Mutating a minibinder against a PemK/MazF family toxin

The target is a type II toxin-antitoxin system PemK/MazF family toxin from Ignavibacteriota.

Target sequence: MSRIDPVPPKYGEVWLVESREEESASDLWPAVVISSDAMEQMPLRLVAKIKNFQKGSGLWCVEVPQEKSSGLDQPAVVDAMQICSIETGRCRKRLGRLPADCMVEVAAAVAILVEHE

Starting binder sequence: EEEEASEEEEESERELRRLVMRLIRAVARGEDEETIRRLMEELEEQGMDPDRVERIYRYALAAKNR

Folding the sequences together gives this model.
Amino acid sequence: MSRIDPVPPKYGEVWLVESREEESASDLWPAVVISSDAMEQMPLRLVAKIKNFQKGSGLWCVEVPQEKSSGLDQPAVVDAMQICSIETGRCRKRLGRLPADCMVEVAAAVAILVEHE
Amino acid sequence: EEEEASEEEEESERELRRLVMRLIRAVARGEDEETIRRLMEELEEQGMDPDRVERIYRYALAAKNR
């Protein structure tokens, strides 16, 4: 397997993130970076988990457009309720980037959830 | 040249965010339906997908009703 030098994860990018749990160290899960690029030099990123679209995905799930730029080949949602801090070294592979209007919706859901107003 | 285009995209995204926050505030404060409708229309005119605008409205409404 060829080695790919990682680039810094940036706002709006979709990455496969490595699980920290011992049993699932080989498992990767998709997430979108929601933290500002002002924090680019920090060793951490805030991400929101991406999961397959399913009936009843929940109110706070943002539909990901089925465009090649996202790098996701199945219908998916960003779950604004599943935000976590991850070390940048756990960002294994960049799949793509979500369009600006999708990220605006993700930011809106997060802002509401943290009672920004 | 490419940096200038990127700056314009960033400015457009910031404007969308400002309008979204205005919509969220309007819903939270119980502003009238005409005000909310015009904010939603303004977002669509700025290029935001109408389905996303509707979902943002629903997020704000759900939070207000809790």

All structures and binding effects here are computed predictions, not measurements.

1. Binder R52, in helix 3, forms salt bridges with target D101 and E105, touches C102 and hydrogen-bonds to the E63 backbone. Is R52S expected to increase affinity? Result: No, a decrease is expected, and the starting design remains the baseline, the best so far. The variant cannot be placed reliably on the target, probably because short, neutral serine cannot replace arginine's links to these acids.

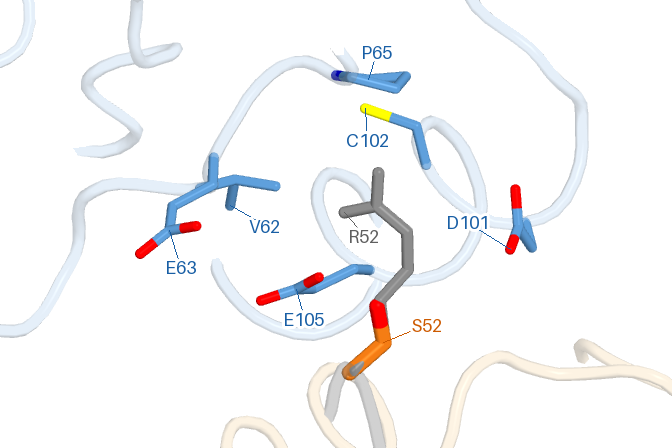
R52S, overlaid on the earlier pose, near target E63, D101 and E105 (old side chain gray, new orange, target residues blue). Throughout, dashed lines are the polar contacts of just the one model drawn; the text follows the consensus of the predictions, so the two can differ.

2. Binder Y59, in helix 3, lies against target L59, W60, A109 and I112 and hydrogen-bonds to E105. How does Y59R affect binding strength? Result: Predicted strength increases greatly, making this the baseline. Arginine gives up I112 but forms a salt bridge with E105 and hydrogen-bonds to the target backbone at L59 and C61. Its charge and multiple hydrogen-bond donors likely suit this site better than a ring.

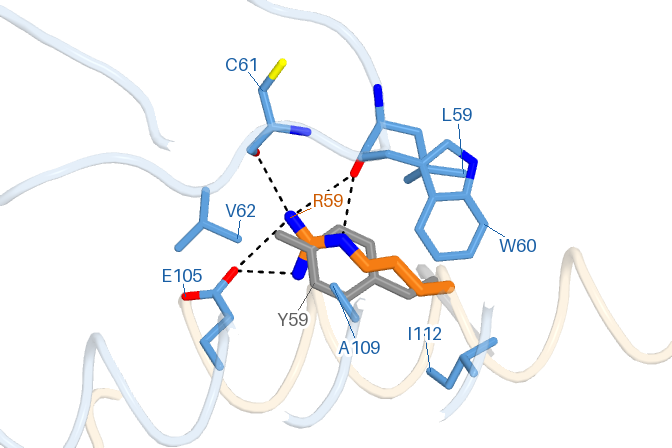
Y59R beside target L59, W60, C61 and E105.

3. Binder V20, in helix 1, rests on target V104, while D51, in helix 3, makes no lasting contact. Is the effect of V20A with D51K positive, negative or null? Result: Positive, by prediction, and both are carried forward. A20 only grazes V104 and K51 makes no steady contact, but binder A28 and R29 now reach target E117, and binder D49 gains a backbone hydrogen bond with target D101. The smaller side chain may let the binder settle, or the added positive charge may suit this acidic surface.

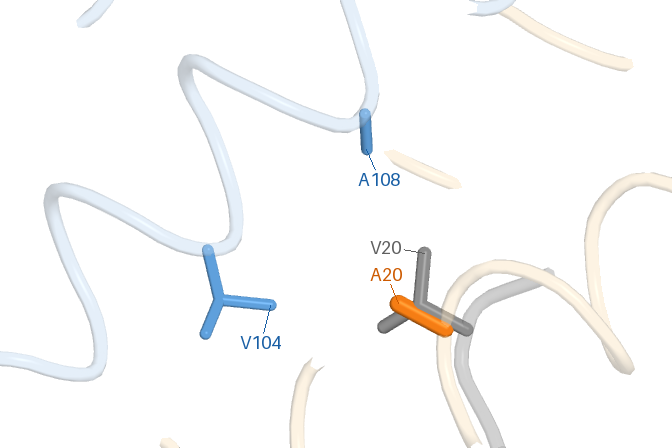
V20A near target V104 and A108.

4. Binder M21, in helix 1, contacts target A111. Does M21I improve binding? Result: No, a regression is predicted, and the baseline stands. Isoleucine touches target H116 instead, and binder R25 gains a salt bridge with target E117. Flexible, unbranched methionine perhaps fits the small alanine better.

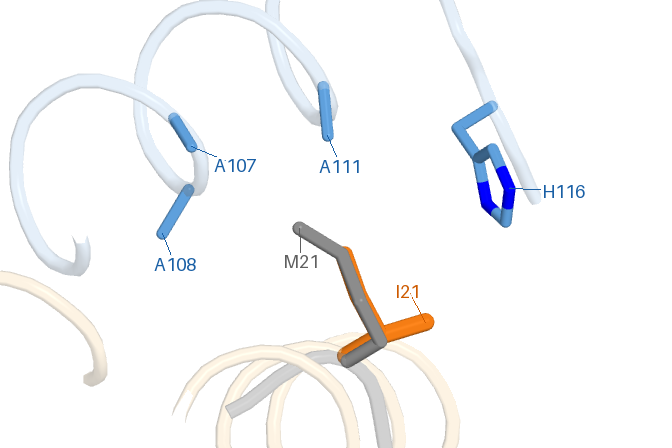
M21I near target A111 and H116.

5. Binder A5, in a loop, has no steady contact, and I24, in helix 1, covers target A108 and I112. Which way does affinity move with A5L and I24V? Result: Upward in the prediction, so both join the baseline. V24 keeps only I112, and L5 still makes no lasting contact. Binder R17 picks up target A107, while D49 loses its hydrogen bond. A closer fit of helix 1 is plausible, though neither mutation can be credited alone.

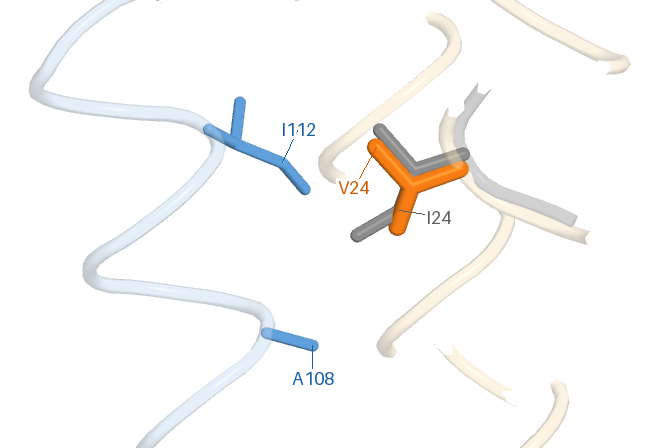
I24V beside target A108 and I112.

6. Binder E4, in a loop, holds no target residue, and R25, in helix 1, leans on target E117. Are E4H and R25Q expected to increase affinity? Result: No, little change is expected, and neither is kept. H4 finds no partner, while Q25 still touches E117 and hydrogen-bonds to its backbone, suggesting that position 25 can do without a charge.

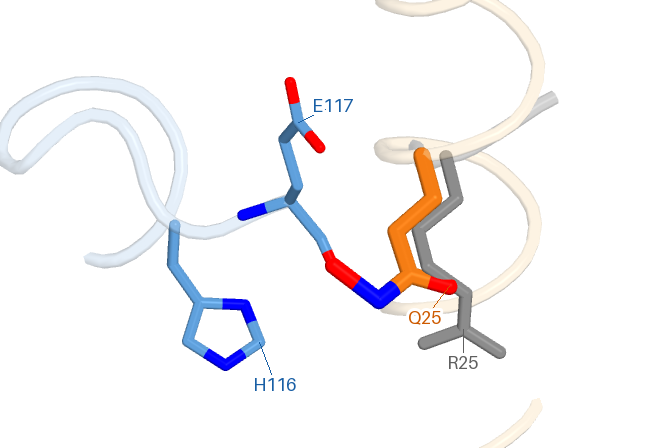
R25Q near target H116 and E117.

7. Binder L16, in helix 1, touches target V104, and R55, in helix 3, forms a salt bridge with target E105. What do L16V and R55E do to binding strength? Result: Predicted strength falls sharply, so the baseline holds. V16 still reaches V104, but E55 puts a negative charge beside E105, and binder M48 loses touch with that glutamate. Repulsion is the likeliest cause, although the mutations are not separated.

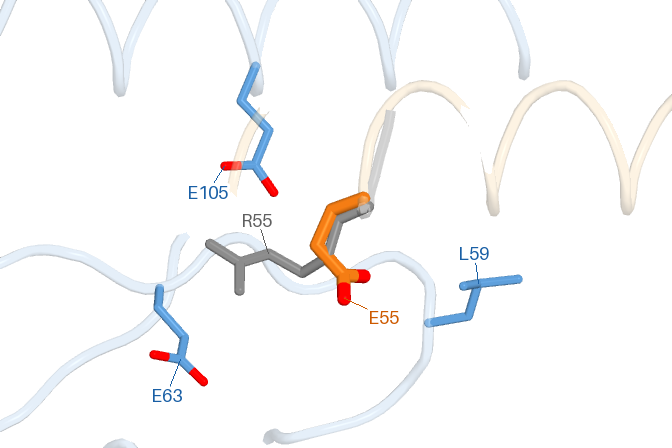
R55E near target E63 and E105.

8. Binder R17, in helix 1, lies against target A107. Is the effect of R17E positive, negative or null? Result: The predicted effect is negative, and R17 stays. Glutamate leaves A107 and only brushes target Y11 and V104. Shorter reach may be responsible, as may extra negative charge near an acidic surface.

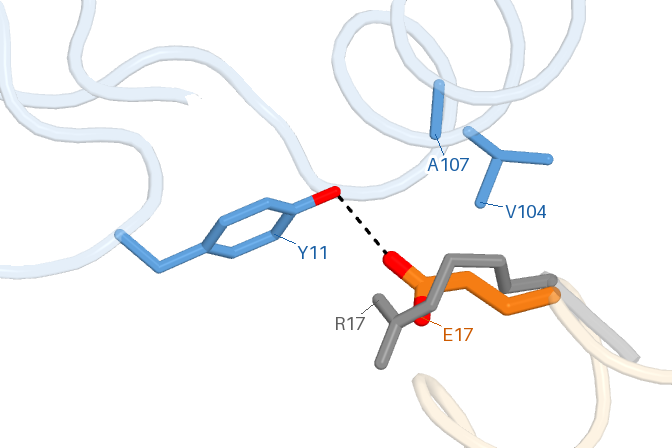
R17E near target Y11, V104 and A107.

9. Binder G47, in a loop, skims target D101, while R52 ties together target D101, E105 and the E63 backbone. Do G47R and R52Y improve binding? Result: No, a large regression is predicted, and both are dropped. R47 hardly touches D101. Y52 lies against D101, C102 and E105 but makes neither the salt bridges nor the hydrogen bond, and binder M48 loses E105. Together with R52S, this suggests that position 52 needs charge as well as bulk.

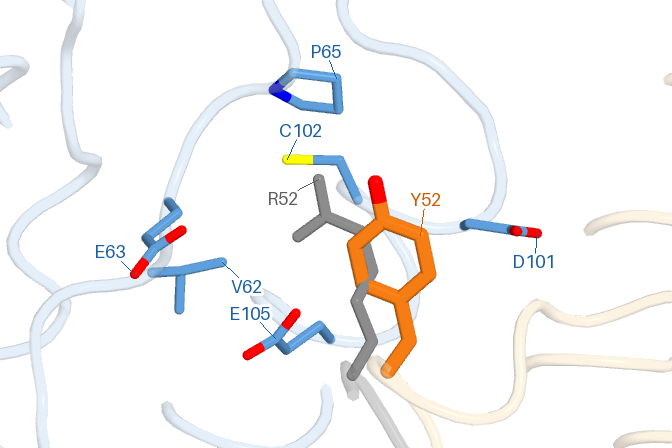
R52Y among target E63, D101, C102 and E105.

10. In helix 1, binder L16 meets target V104, and M21 now spans target A108 and A111. Where does affinity go with L16H and M21H? Result: Downward, as modelled, leaving the baseline unchanged. H16 hydrogen-bonds to target D101, but H21 has no stable contact. Binder R17 loses target A107, M48 loses E105, and R52 loses its bond to E63. Polar rings seem a poor match for this nonpolar face.

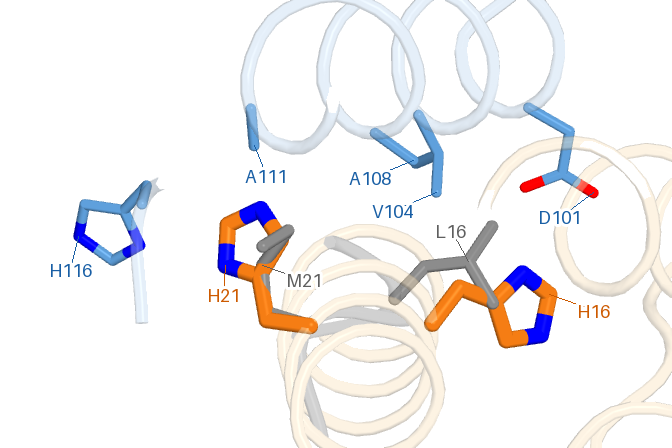
L16H and M21H near target D101, V104, A108 and A111.

11. Binder R59 bonds to target E105 and the backbone of L59 and C61, while R66, in the terminal loop, grazes target E115. Are R59K and R66Y expected to raise affinity? Result: No, a decrease is expected, and both arginines stay. K59 keeps the salt bridge and the L59 bond but misses C61. Y66 makes no steady contact, and binder M48 loses E105. Lysine's single amino group probably cannot bridge as many partners, though R66Y may contribute.

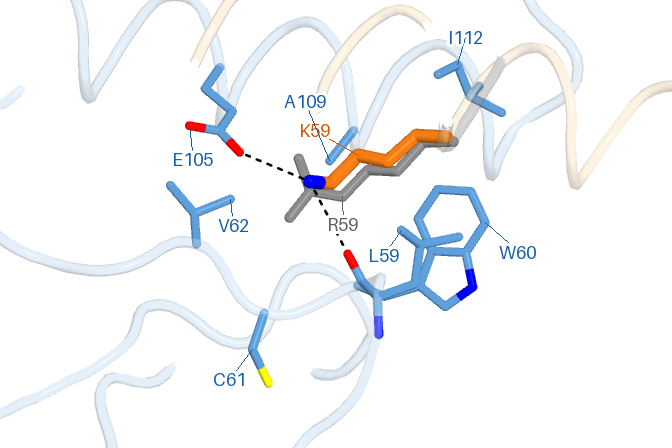
R59K beside target L59, C61 and E105.

12. Binder V24 sits on target I112, and M48, in a loop, contacts target D101, V104 and E105. What is the impact of V24F and M48F on binding strength? Result: Predicted strength drops steeply, and the variant is set aside. No dependable bound arrangement emerges, so the new contacts are unknown. One or both rigid rings may be too bulky against the target helix.

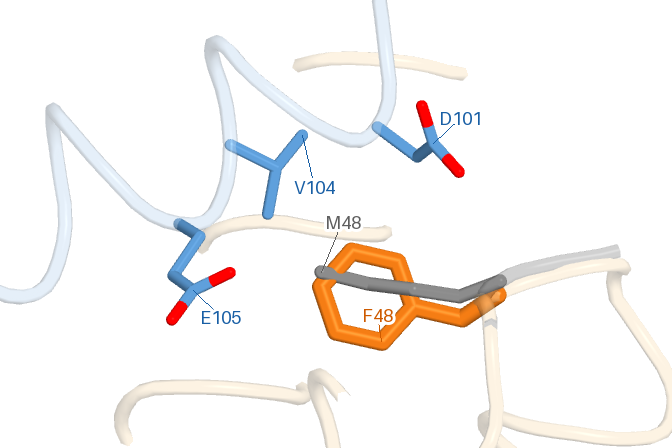
M48F near target D101, V104 and E105.

13. Binder R29, in helix 1, forms a salt bridge with target E117. Is the effect of R29K positive, negative or null? Result: Essentially null in the prediction, so R29 remains. K29 lets go of E117, but binder R25 takes over the salt bridge, which may compensate.

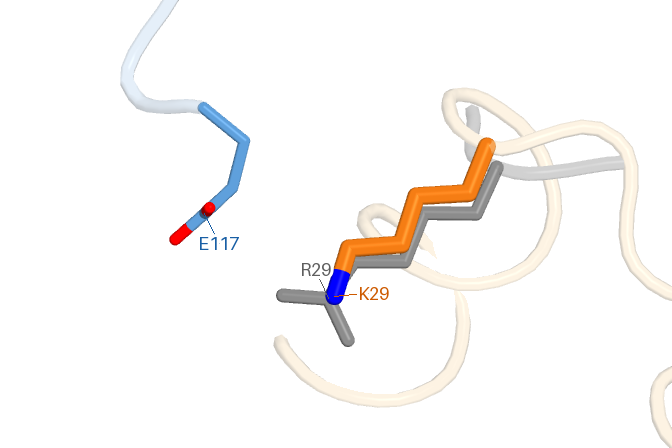
R29K near target E117.

14. Binder R25 touches target E117, and R59 links target L59, C61 and E105. Do R25Y and R59G improve binding? Result: No, a severe regression is predicted, and the baseline is retained. Y25 keeps E117 and hydrogen-bonds to target H116, and binder D49 regains its bond with target D101. G59, however, barely reaches target L59 and I112. Losing arginine's network probably dominates, and glycine may also loosen helix 3.

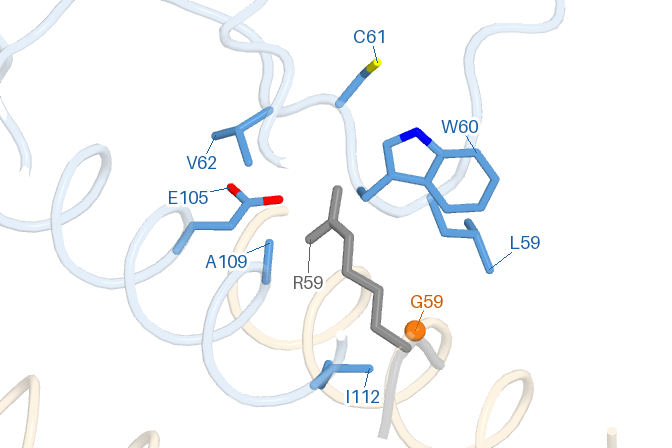
R59G near target L59, C61, E105 and I112.

15. Binder E13, in helix 1, rests on target A100, and M48 meets target D101, V104 and E105. Which way does affinity move with E13G and M48F? Result: Predicted affinity moves downward, and neither is adopted. G13 only brushes V104, F48 misses E105, and binder R17 loses target A107. Either mutation could be costly. Since F48 can be placed here, V24F is the likelier source of the disruption in variant 12.

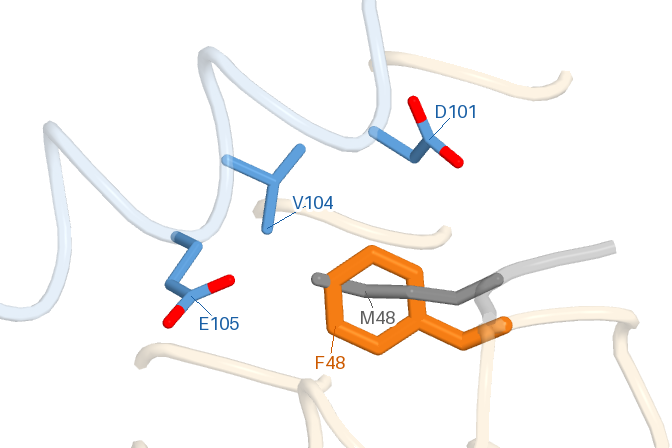
M48F beside target D101, V104 and E105.

16. Binder E13 and R25 touch target A100 and E117, respectively. Are E13A and R25L expected to increase affinity? Result: No, a decrease is expected, and the baseline stands. L25 still meets E117, but A13 only skims A100 and V104, and binder R17 again loses target A107. A longer side chain at 13 may help seat helix 1, though R25L could share the blame.

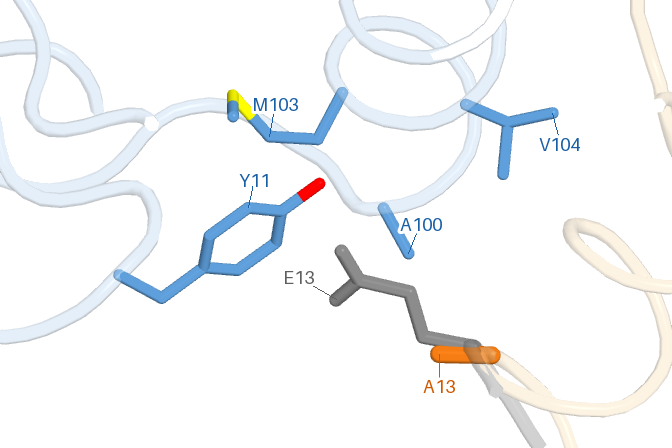
E13A near target A100 and V104.

The best design is variant 5, which carries A5L, V20A, I24V, D51K and Y59R and is predicted, with a confidently modelled interface, to bind far better than the start.

Final binder sequence: EEEELSEEEEESERELRRLAMRLVRAVARGEDEETIRRLMEELEEQGMDPKRVERIYRRALAAKNR

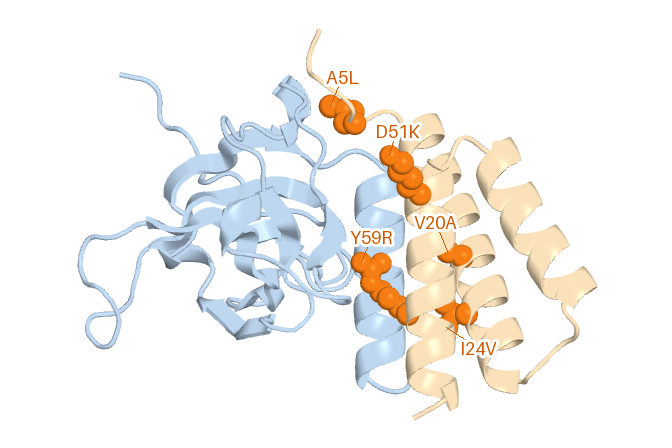
The final complex, with the target pale blue, the binder pale orange and side chains that differ from the start as orange spheres.

The predictions favor arginines at binder positions 52, 55 and 59, converging on target E105. R52 also engages target D101 and the E63 backbone, and R59 the backbone of L59 and C61. Along the target's nonpolar stretch from V104 to I112, they favor aliphatic side chains: L16, M21, M48 and I56, with small A20 and V24, although those two arrive only alongside other mutations. Binder E13 and R17 seem to need their length to reach target A100 and A107, while positions 25 and 29, near target E117, tolerate some polar substitutions. The predictions argue against acids at 17 or 55, replacing arginine at 52 or 59, and, less certainly, rings at 16, 21, 24 or 48.